Student: The target is MazF, a bacterial toxin that cleaves mRNA. Its sequence is: MSWRRFDIYLVNPEAALAEGHKGRPCVIVSPDEMNVQINTVIVAPLTTRGRAYPTRIPCHVAGKDSFIVLDQLRTVEKSRLTRRLGRLPQPSQVLLLEALAELFAE

The starting antibody Fv is: VH: EVQLVQSGAEVKKPGSSVKVSCKASGYTFNDLYMHWVRQAPGQGLEWIGEISHEGGDTNYNQKFKDRATLTVDKSTSTAYMELSSLRSEDTAVYYCARVSPDLSKGLGFAIWGQGTLVTVSS VL: DIQMTQSPSSVSASVGDRVTITCKASQGIGNNLAWYQQKPGKSPKLLIYAANNLESGVPSRFSDSGSGTDFTLTISSLQPEDFATYFCQQAGLHSSTFGGGTKVEIK

The predicted pose of the binder on its target:
């Protein structure tokens, strides 16, 4: 199945900035039912830089300590997803869902 | 340091199957997809497919979808590519490959196995 | 599926020559291109990723240009160790396609 929640993709920059720029690793956070039906997905960037922050969920991916940046959620067109890199480890999937539920609660 | 070590060369008859292994060492087997690529003698590279580190998610080149099976054994950090119903045109070197652990560099395959020659002859 | 057309299929050159290799995609791929070097009996070695980004340890005589559909790999001054076969790759979603290769050989 393509565009699964918790998959990590390399996401191209917006077209105006595309030339010469690298993609950025992002995790898909939108549910699979949405991902198959419409031409966009919701992603959160991964970063190895910065500090712990309530909306930045720590994870360990590819041997590196990283953060899932929930304060930078974005809707992106599927055409901007280039390579499926990997998948968020299951402990980080649980933390991500808990944080999303808290972020949008009351 | 990440290394991919593949099983040895194989000689097969038409109609049989082959299973090539790719053992990963280093820190990151469990995070990244494994890719499989083949190269017939004197020819170019052909992507076969990819498999997630947990083995539950695969994506195949349509050309191989009905004959190729990718699997993973997490306990041994080993990926497998099985190709069935072999034909002479399947004679090739088969590679496993991965992107860089630096995910911002994740477009190209930075890490390759040494290759496994599979020869299919009557 | 995106087809990658690579030319020429071979080139004869001398040490010190400028060598150019072209790769054309059947539809726009943005910067989703990689280049590889392969020597006989060896695995491919990544040279350039995401168009214009040299892999670590790759000499600066290697460069690439282009975007969208037309890409060129340039070796500005060919060295003895550069006699090899070169491949481009479209590193797209759900598939990955390679060009047919260009063999760079001694004149």
């Amino acid at each position: 199945m393509s565009w699964r929640r918790f998959d990590i993709y390399l996401v191209n920059p917006e077209a105006a900035l595309a030339e010469g720029h690298k993609g950025r690793p992002c995790v898909i956070v939108s549910p699979d039912e949405m991902n198959v039906q419409i031409n966009t997905v919701i992603v959160a960037p991964l970063t190895t830089r910065g500090r712990a922050y309530p909306t930045r969920i720590p994870c360990h991916v590819a041997g590196k300590d990283s953060f899932i940046v929930l304060d930078q959620l974005r809707t992106v067109e599927k055409s901007r997803l280039t390579r499926r890199l990997g998948r968020l480890p299951q402990p980080s999937q649980v933390l991500l869902l808990e944080a999303l539920a808290e972020l949008f609660a009351e | 340091e990440v290394q991919l070590v593949q099983s040895g060369a194989e000689v097969k008859k038409p109609g049989s199957s082959v299973k090539v292994s790719c053992k990963a060492s280093g820190y990151t087997f469990n995070d990244l997809y494994m890719h499989w690529v083949r190269q017939a003698p004197g020819q170019g590279l052909e992507w076969i497919g990819e498999i997630s580190h947990e083995g539950g998610d695969t994506n195949y080149n349509q050309k191989f979808k009905d004959r190729a099976t990718l699997t993973v054994d997490k306990s041994t950090s080993t990926a497998y590519m099985e190709l069935s119903s072999l034909r002479s045109e399947d004679t090739a070197v088969y590679y496993c490959a991965r992107v860089s652990p630096d995910l911002s560099k994740g477009l190209g395959f930075a890490i390759w196995g040494q290759g496994t020659l599979v020869t299919v002859s009557s | 599926d995106i087809q990658m057309t690579q030319s020429p299929s071979s080139v004869s050159a001398s040490v010190g020559d400028r060598v150019t290799i072209t790769c054309k995609a059947s539809q726009g791929i943005g910067n989703n291109l990689a280049w590889y070097q392969q020597k006989p009996g060896k695995s491919p070695k990544l040279l350039i990723y995401a168009a214009n980004n040299l892999e670590s340890g790759v000499p600066s005589r290697f460069s690439d240009s282009g975007s969208g559909t037309d890409f060129t790999l340039t070796i500005s001054s060919l060295q003895p160790e550069d006699f090899a076969t070169y491949f481009c790759q479209q590193a797209g979603l759900h598939s990955s396609t390679f060009g047919g290769g260009t063999k760079v050989e001694i004149k």

Which site does it cover?

Tutor: A patch of strands and neighbouring loops, centred on the stretch from Thr82 to Arg87. All structures and binding outcomes here are predicted rather than measured. Antibody residues carry H: or L: for the heavy or light chain, target residues have no prefix, and numbering is sequential along each chain.

Student: Would you keep or drop a design with lysine in place of L:Asn32?

Tutor: Either way; predicted binding hardly shifts. Lysine still rests against Thr82, and the hydrogen bond to Asn12 passes to L:Asn31, which may compensate. The starting design remains the current lead.

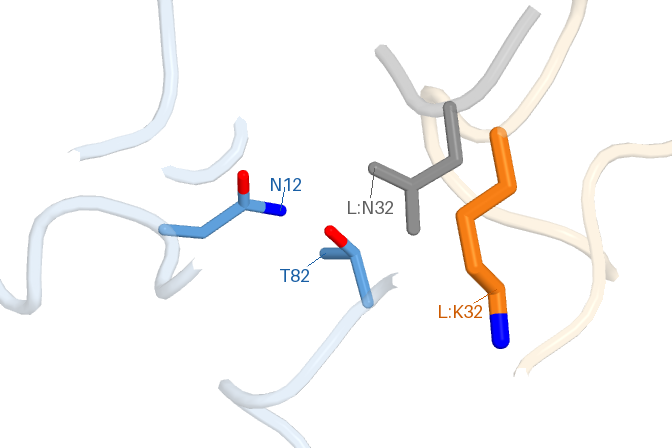
Lysine in place of L:Asn32 near Asn12 and Thr82, with the old side chain gray, the new one orange and target residues blue. These views use one predicted model apiece and draw its polar contacts as dashes; the text counts only contacts that most of the models share.

Student: Does tyrosine in place of H:Pro101 leave binding intact?

Tutor: No, it severely impairs predicted binding. Proline only grazes Ala62 and Lys64, and the tyrosine design cannot be placed reliably, so contacts offer no explanation. The loop may need proline's rigidity or small size.

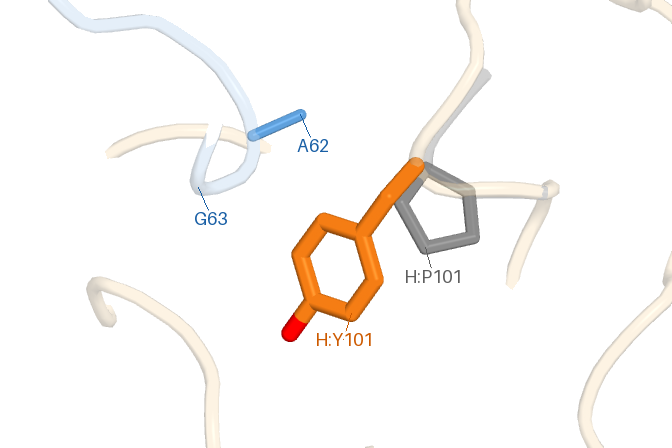
Tyrosine in place of H:Pro101, with Ala62 and Gly63.

Student: If we put isoleucine in place of H:Leu103, do we lose affinity?

Tutor: Yes, predicted affinity falls sharply. Leucine nestles against Pro25 and Leu85, whereas isoleucine yields no dependable complex. Both are hydrophobic and equal in size, so leucine's shape probably matters.

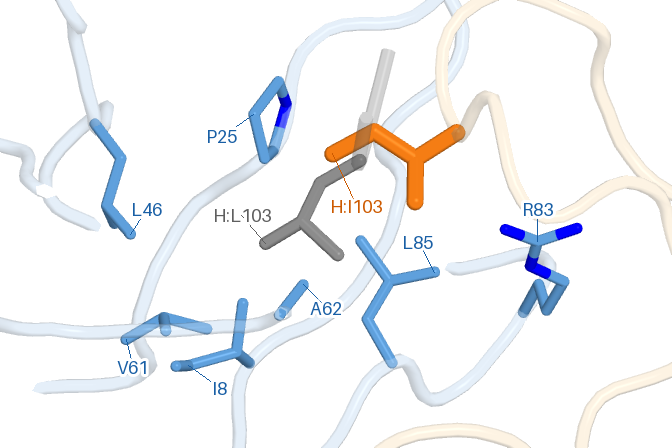
Isoleucine in place of H:Leu103, with target residues including Pro25, Ala62 and Leu85.

Student: Would you keep or drop proline in place of L:Leu93?

Tutor: Keep it; predicted binding improves greatly, and this becomes the current lead. Proline retains leucine's contacts with Trp3 and Thr82 but gives up Tyr9 and Leu81, and the backbone hydrogen bond moves from Thr82 to Arg84. L:His94 now engages Tyr9 and Arg84, and H:Val99 reaches Leu85. The ring may hold this loop in a better-fitting shape.

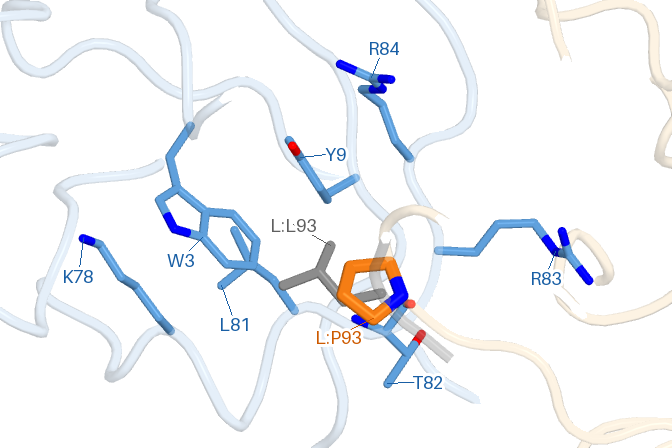
Proline in place of L:Leu93, with target residues including Trp3, Tyr9, Thr82 and Arg84.

Student: Does glutamine in place of L:Tyr49 leave binding intact?

Tutor: No, modelled binding is much weaker. This framework tyrosine lies against Lys22, while glutamine makes no lasting target contact. That loss may not be the cause, since a polar side chain could also unsettle the antibody's own packing.

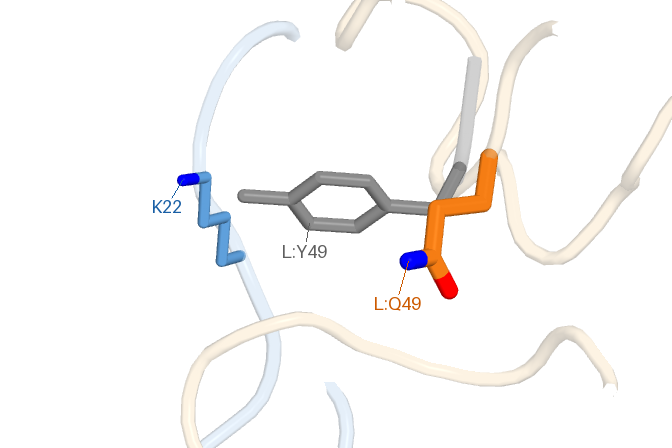
Glutamine in place of L:Tyr49, with Lys22.

Student: With threonine in place of H:Leu103, do we lose affinity?

Tutor: Yes, a large loss is predicted. Threonine leaves Pro25 and Leu85 and merely brushes Leu10 and Arg83. The antibody shifts, gaining hydrogen bonds to Ser2 and Arg83 but losing H:Asp31's hold on Val61, Ala62 and Arg87. This suggests that leucine anchors the heavy chain.

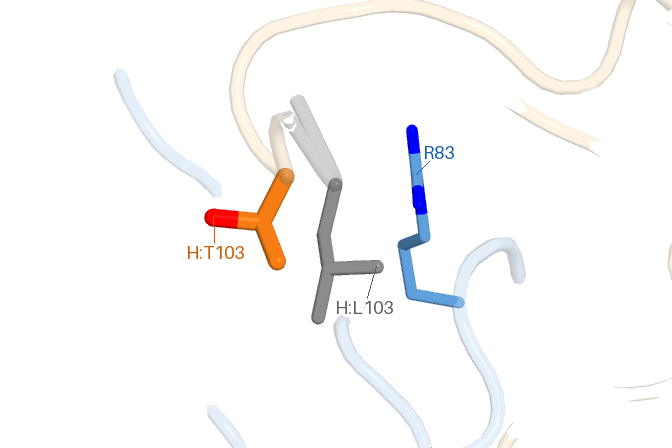
Threonine in place of H:Leu103 near Arg83, with the old binder laid onto the new pose.

Student: Would you keep or drop asparagine in place of L:His94?

Tutor: Drop it; predicted binding suffers. Histidine sits against Trp3, Tyr9 and Arg84 and hydrogen-bonds to Tyr9. Asparagine offers only a hydrogen bond to Ser2, and L:Pro93 loses its backbone bond to Arg84. The flat ring seems to fill this space better.

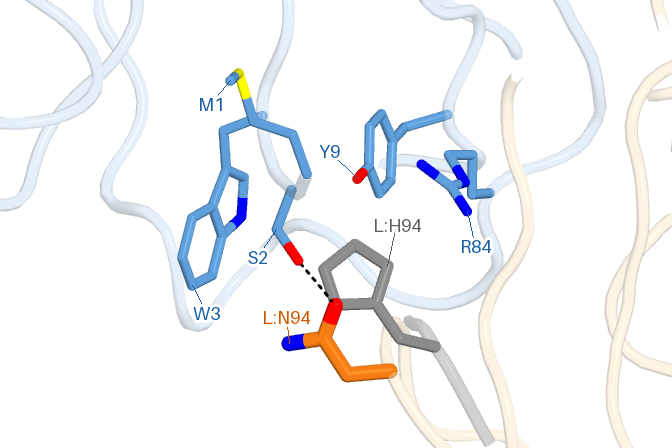
Asparagine in place of L:His94, with Ser2, Trp3, Tyr9 and Arg84.

Student: Does glycine in place of L:Pro93 leave binding intact?

Tutor: No, it impairs predicted binding. Packing against Trp3 and Thr82 disappears, and the backbone bond returns from Arg84 to Thr82. Despite some new contacts elsewhere, H:Leu107 loses its bond to Arg83 and H:Phe109 its packing there. Glycine's flexibility plausibly loosens the loop.

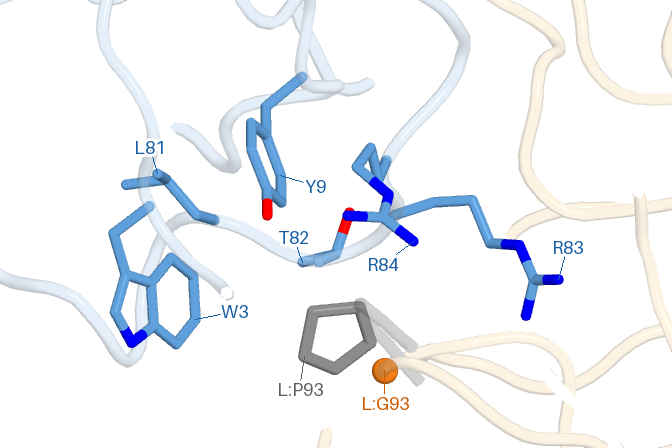
Glycine in place of L:Pro93, with target residues including Trp3, Thr82 and Arg84.

Student: If we put lysine in place of H:Val99, do we lose affinity?

Tutor: Yes, computed affinity drops steeply. Valine touches Leu85, and with lysine no convincing bound arrangement emerges. A long, positive side chain probably fits poorly beside hydrophobic Leu85 and positive Arg83.

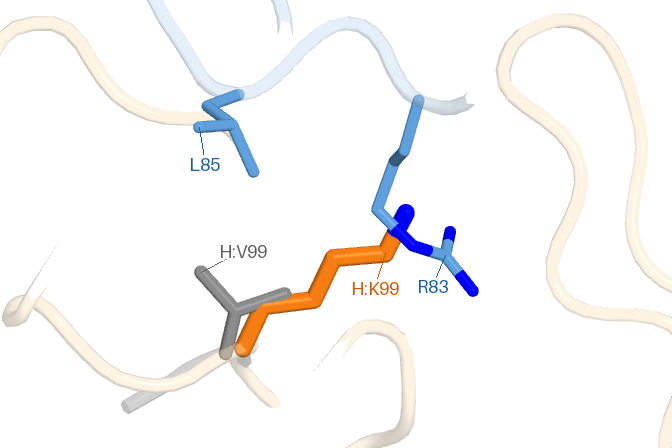
Lysine in place of H:Val99 near Arg83 and Leu85, with the variant laid onto the earlier design's pose.

Student: Would you keep or drop leucine in place of H:Tyr33?

Tutor: Keep it; predicted binding improves, and it joins L:Pro93 in the current lead. Leucine preserves the packing along Arg84, Leu85 and Gly86 and the backbone bond to Leu85, losing tyrosine's hydrogen bond to Arg84. The contacts don't explain the gain, though a smaller side chain may fit more easily.

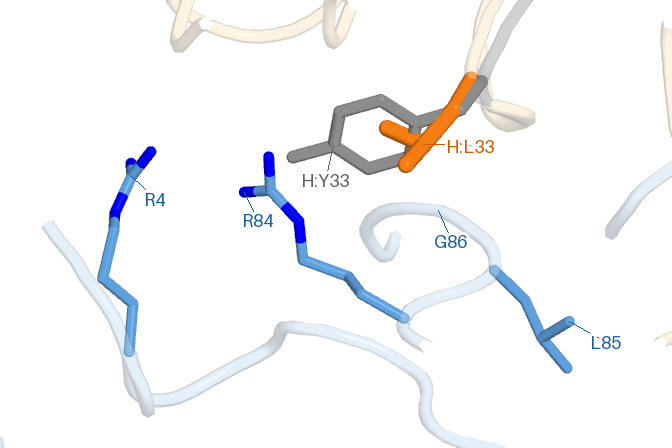
Leucine in place of H:Tyr33, with Arg4, Arg84, Leu85 and Gly86.

Student: Does aspartate in place of H:Gly55 leave binding intact?

Tutor: Yes, and it improves predicted binding, so the current lead takes this mutation too. Glycine has no stable partner on the target, while aspartate forms salt bridges with Arg4 and Arg87. Neighbouring H:Glu54 also gains a hydrogen bond to the Gln90 backbone. Negative charge appears to suit this arginine-rich surface.

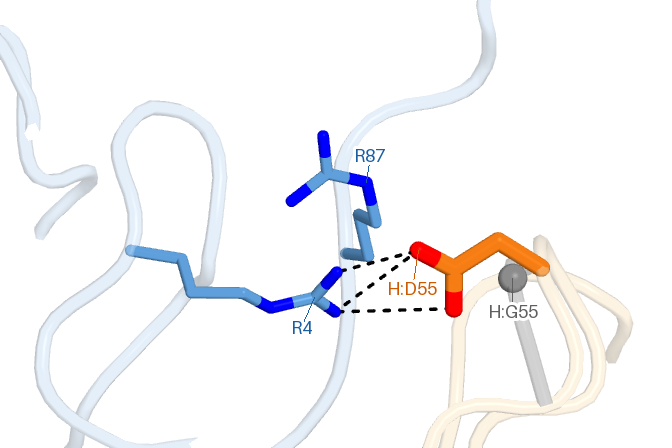
Aspartate in place of H:Gly55, with Arg4 and Arg87.

Student: With asparagine in place of L:Ser95, do we lose affinity?

Tutor: No, predicted affinity is about the same, and the current lead stands. Both residues only skim Arg83, so little seems to depend on this side chain. L:Asn32 recovers a hydrogen bond to Asn12 that the current lead lacks, without evident benefit.

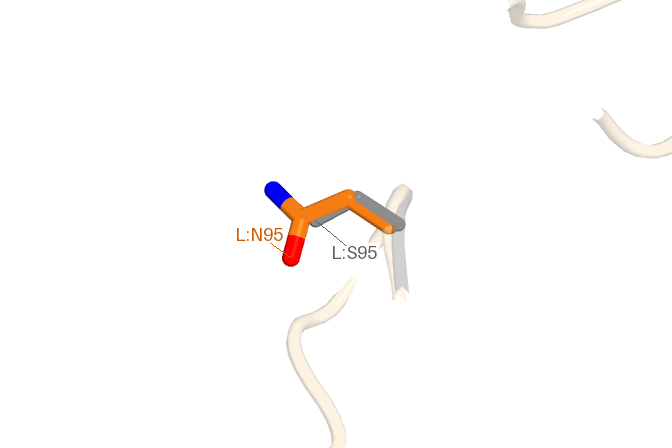
Asparagine in place of L:Ser95, with no target residue close enough to be drawn.

Student: Would you keep or drop glutamate in place of H:Ser104?

Tutor: Either way; modelled binding barely moves, so serine stays. It lightly touches Leu10, Lys22, Gly23 and Pro25, while glutamate settles against Lys22. That contact may be too peripheral to matter.

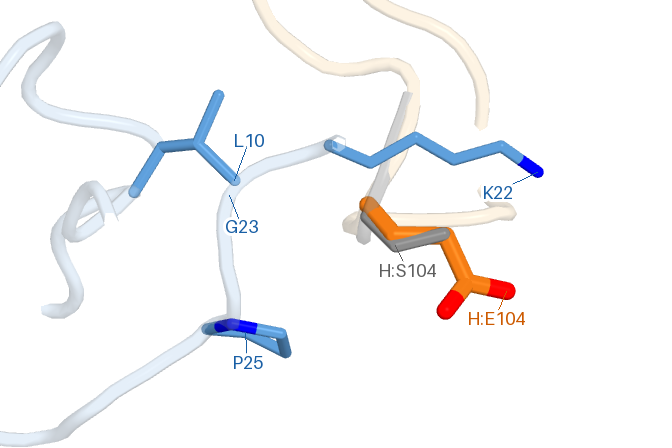
Glutamate in place of H:Ser104, with Leu10, Lys22, Gly23 and Pro25.

Student: Does glutamate in place of L:Asn32 leave binding intact?

Tutor: Yes, predicted binding is essentially untouched, and the current lead is unchanged. Glutamate keeps the Thr82 contact and adds a hydrogen bond to Asn12. Given the earlier lysine result, this position appears to tolerate either charge.

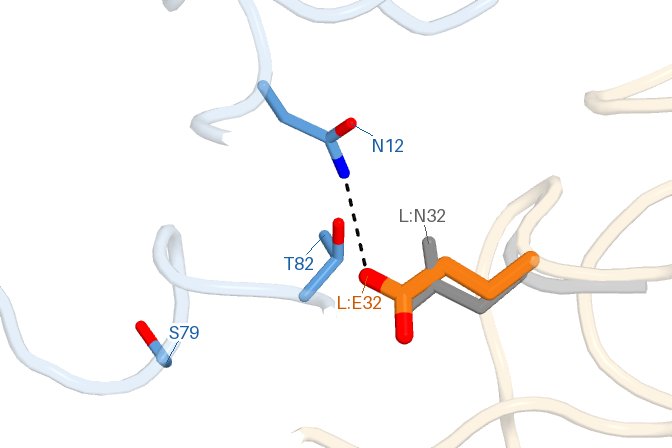
Glutamate in place of L:Asn32, with Asn12, Ser79 and Thr82.

Student: If we put isoleucine in place of L:Tyr49, do we lose affinity?

Tutor: No, predicted affinity holds about level, and tyrosine stays. Isoleucine loses the Lys22 contact, as glutamine does, and L:Asn53 loses its bond to the Gly20 backbone. Hydrophobic character may therefore matter more here than touching Lys22, although the two mutations sit in different leads.

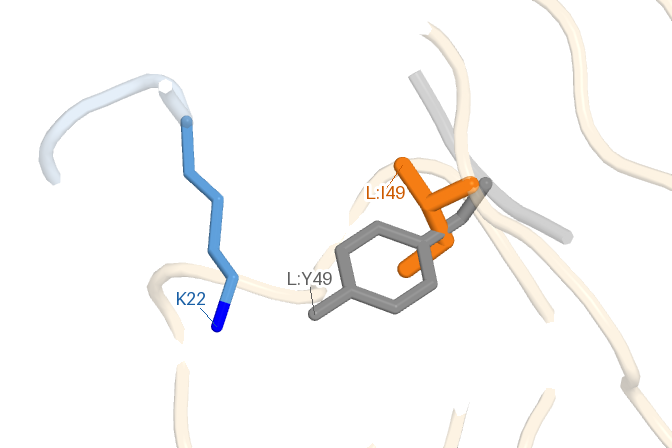
Isoleucine in place of L:Tyr49, with Lys22.

Student: Would you keep or drop aspartate in place of H:Ser104?

Tutor: Either way; computed binding is much the same, so the current lead stands. Serine's glancing contacts give way to a salt bridge with Lys22, and H:Asp102 pairs with Lys64. Such pairs may only repay the cost of taking charged groups away from water.

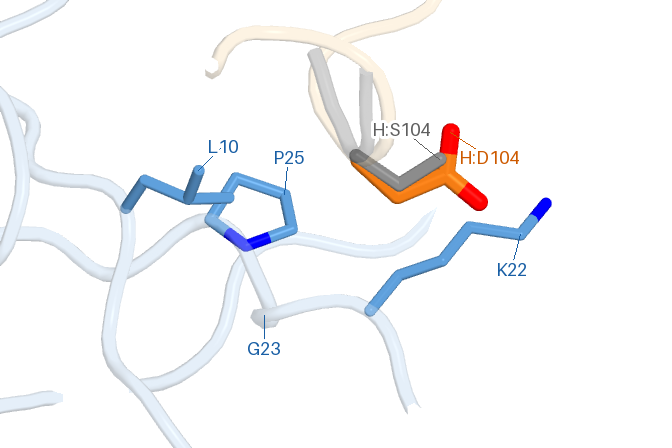
Aspartate in place of H:Ser104, with Leu10, Lys22, Gly23 and Pro25.

Student: Which design is best overall?

Tutor: The one combining L:Pro93, H:Leu33 and H:Asp55, which has a confidently modelled interface and is predicted to bind far better than the start. Its sequence is: VH: EVQLVQSGAEVKKPGSSVKVSCKASGYTFNDLLMHWVRQAPGQGLEWIGEISHEDGDTNYNQKFKDRATLTVDKSTSTAYMELSSLRSEDTAVYYCARVSPDLSKGLGFAIWGQGTLVTVSS VL: DIQMTQSPSSVSASVGDRVTITCKASQGIGNNLAWYQQKPGKSPKLLIYAANNLESGVPSRFSDSGSGTDFTLTISSLQPEDFATYFCQQAGPHSSTFGGGTKVEIK

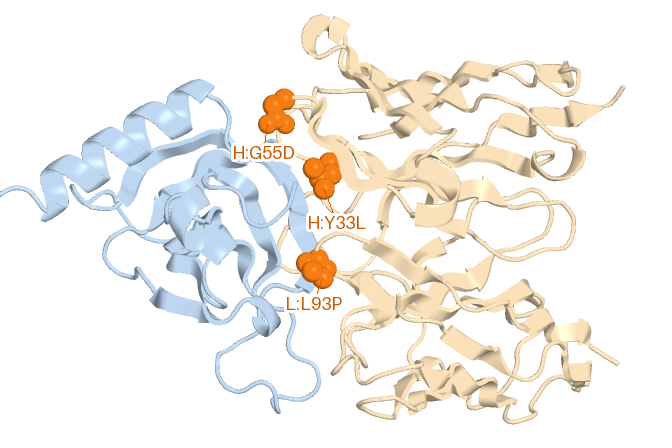
The whole final complex, with the target pale blue, the binder pale orange and side chains that differ from the start as orange spheres.

Student: What does this target want from a binder?

Tutor: The predictions favor a close fit along Thr82 to Arg87, with backbone hydrogen bonds supported by well-shaped side chains: proline at L:93, histidine at L:94, leucine at H:33 and H:103, and compact, hydrophobic valine at H:99. They also favor acidic residues facing the Arg4, Arg84 and Arg87 cluster, supplied by H:Glu50, H:Asp55 and H:Asp57. Proline suits H:101, and tyrosine or isoleucine suits L:49.

The changes tried at L:32, L:95 and H:104 make little predicted difference, even when they add a polar bond. The predictions argue against glycine at L:93, asparagine at L:94, glutamine at L:49, lysine at H:99, tyrosine at H:101, and side chains that branch next to the backbone at H:103.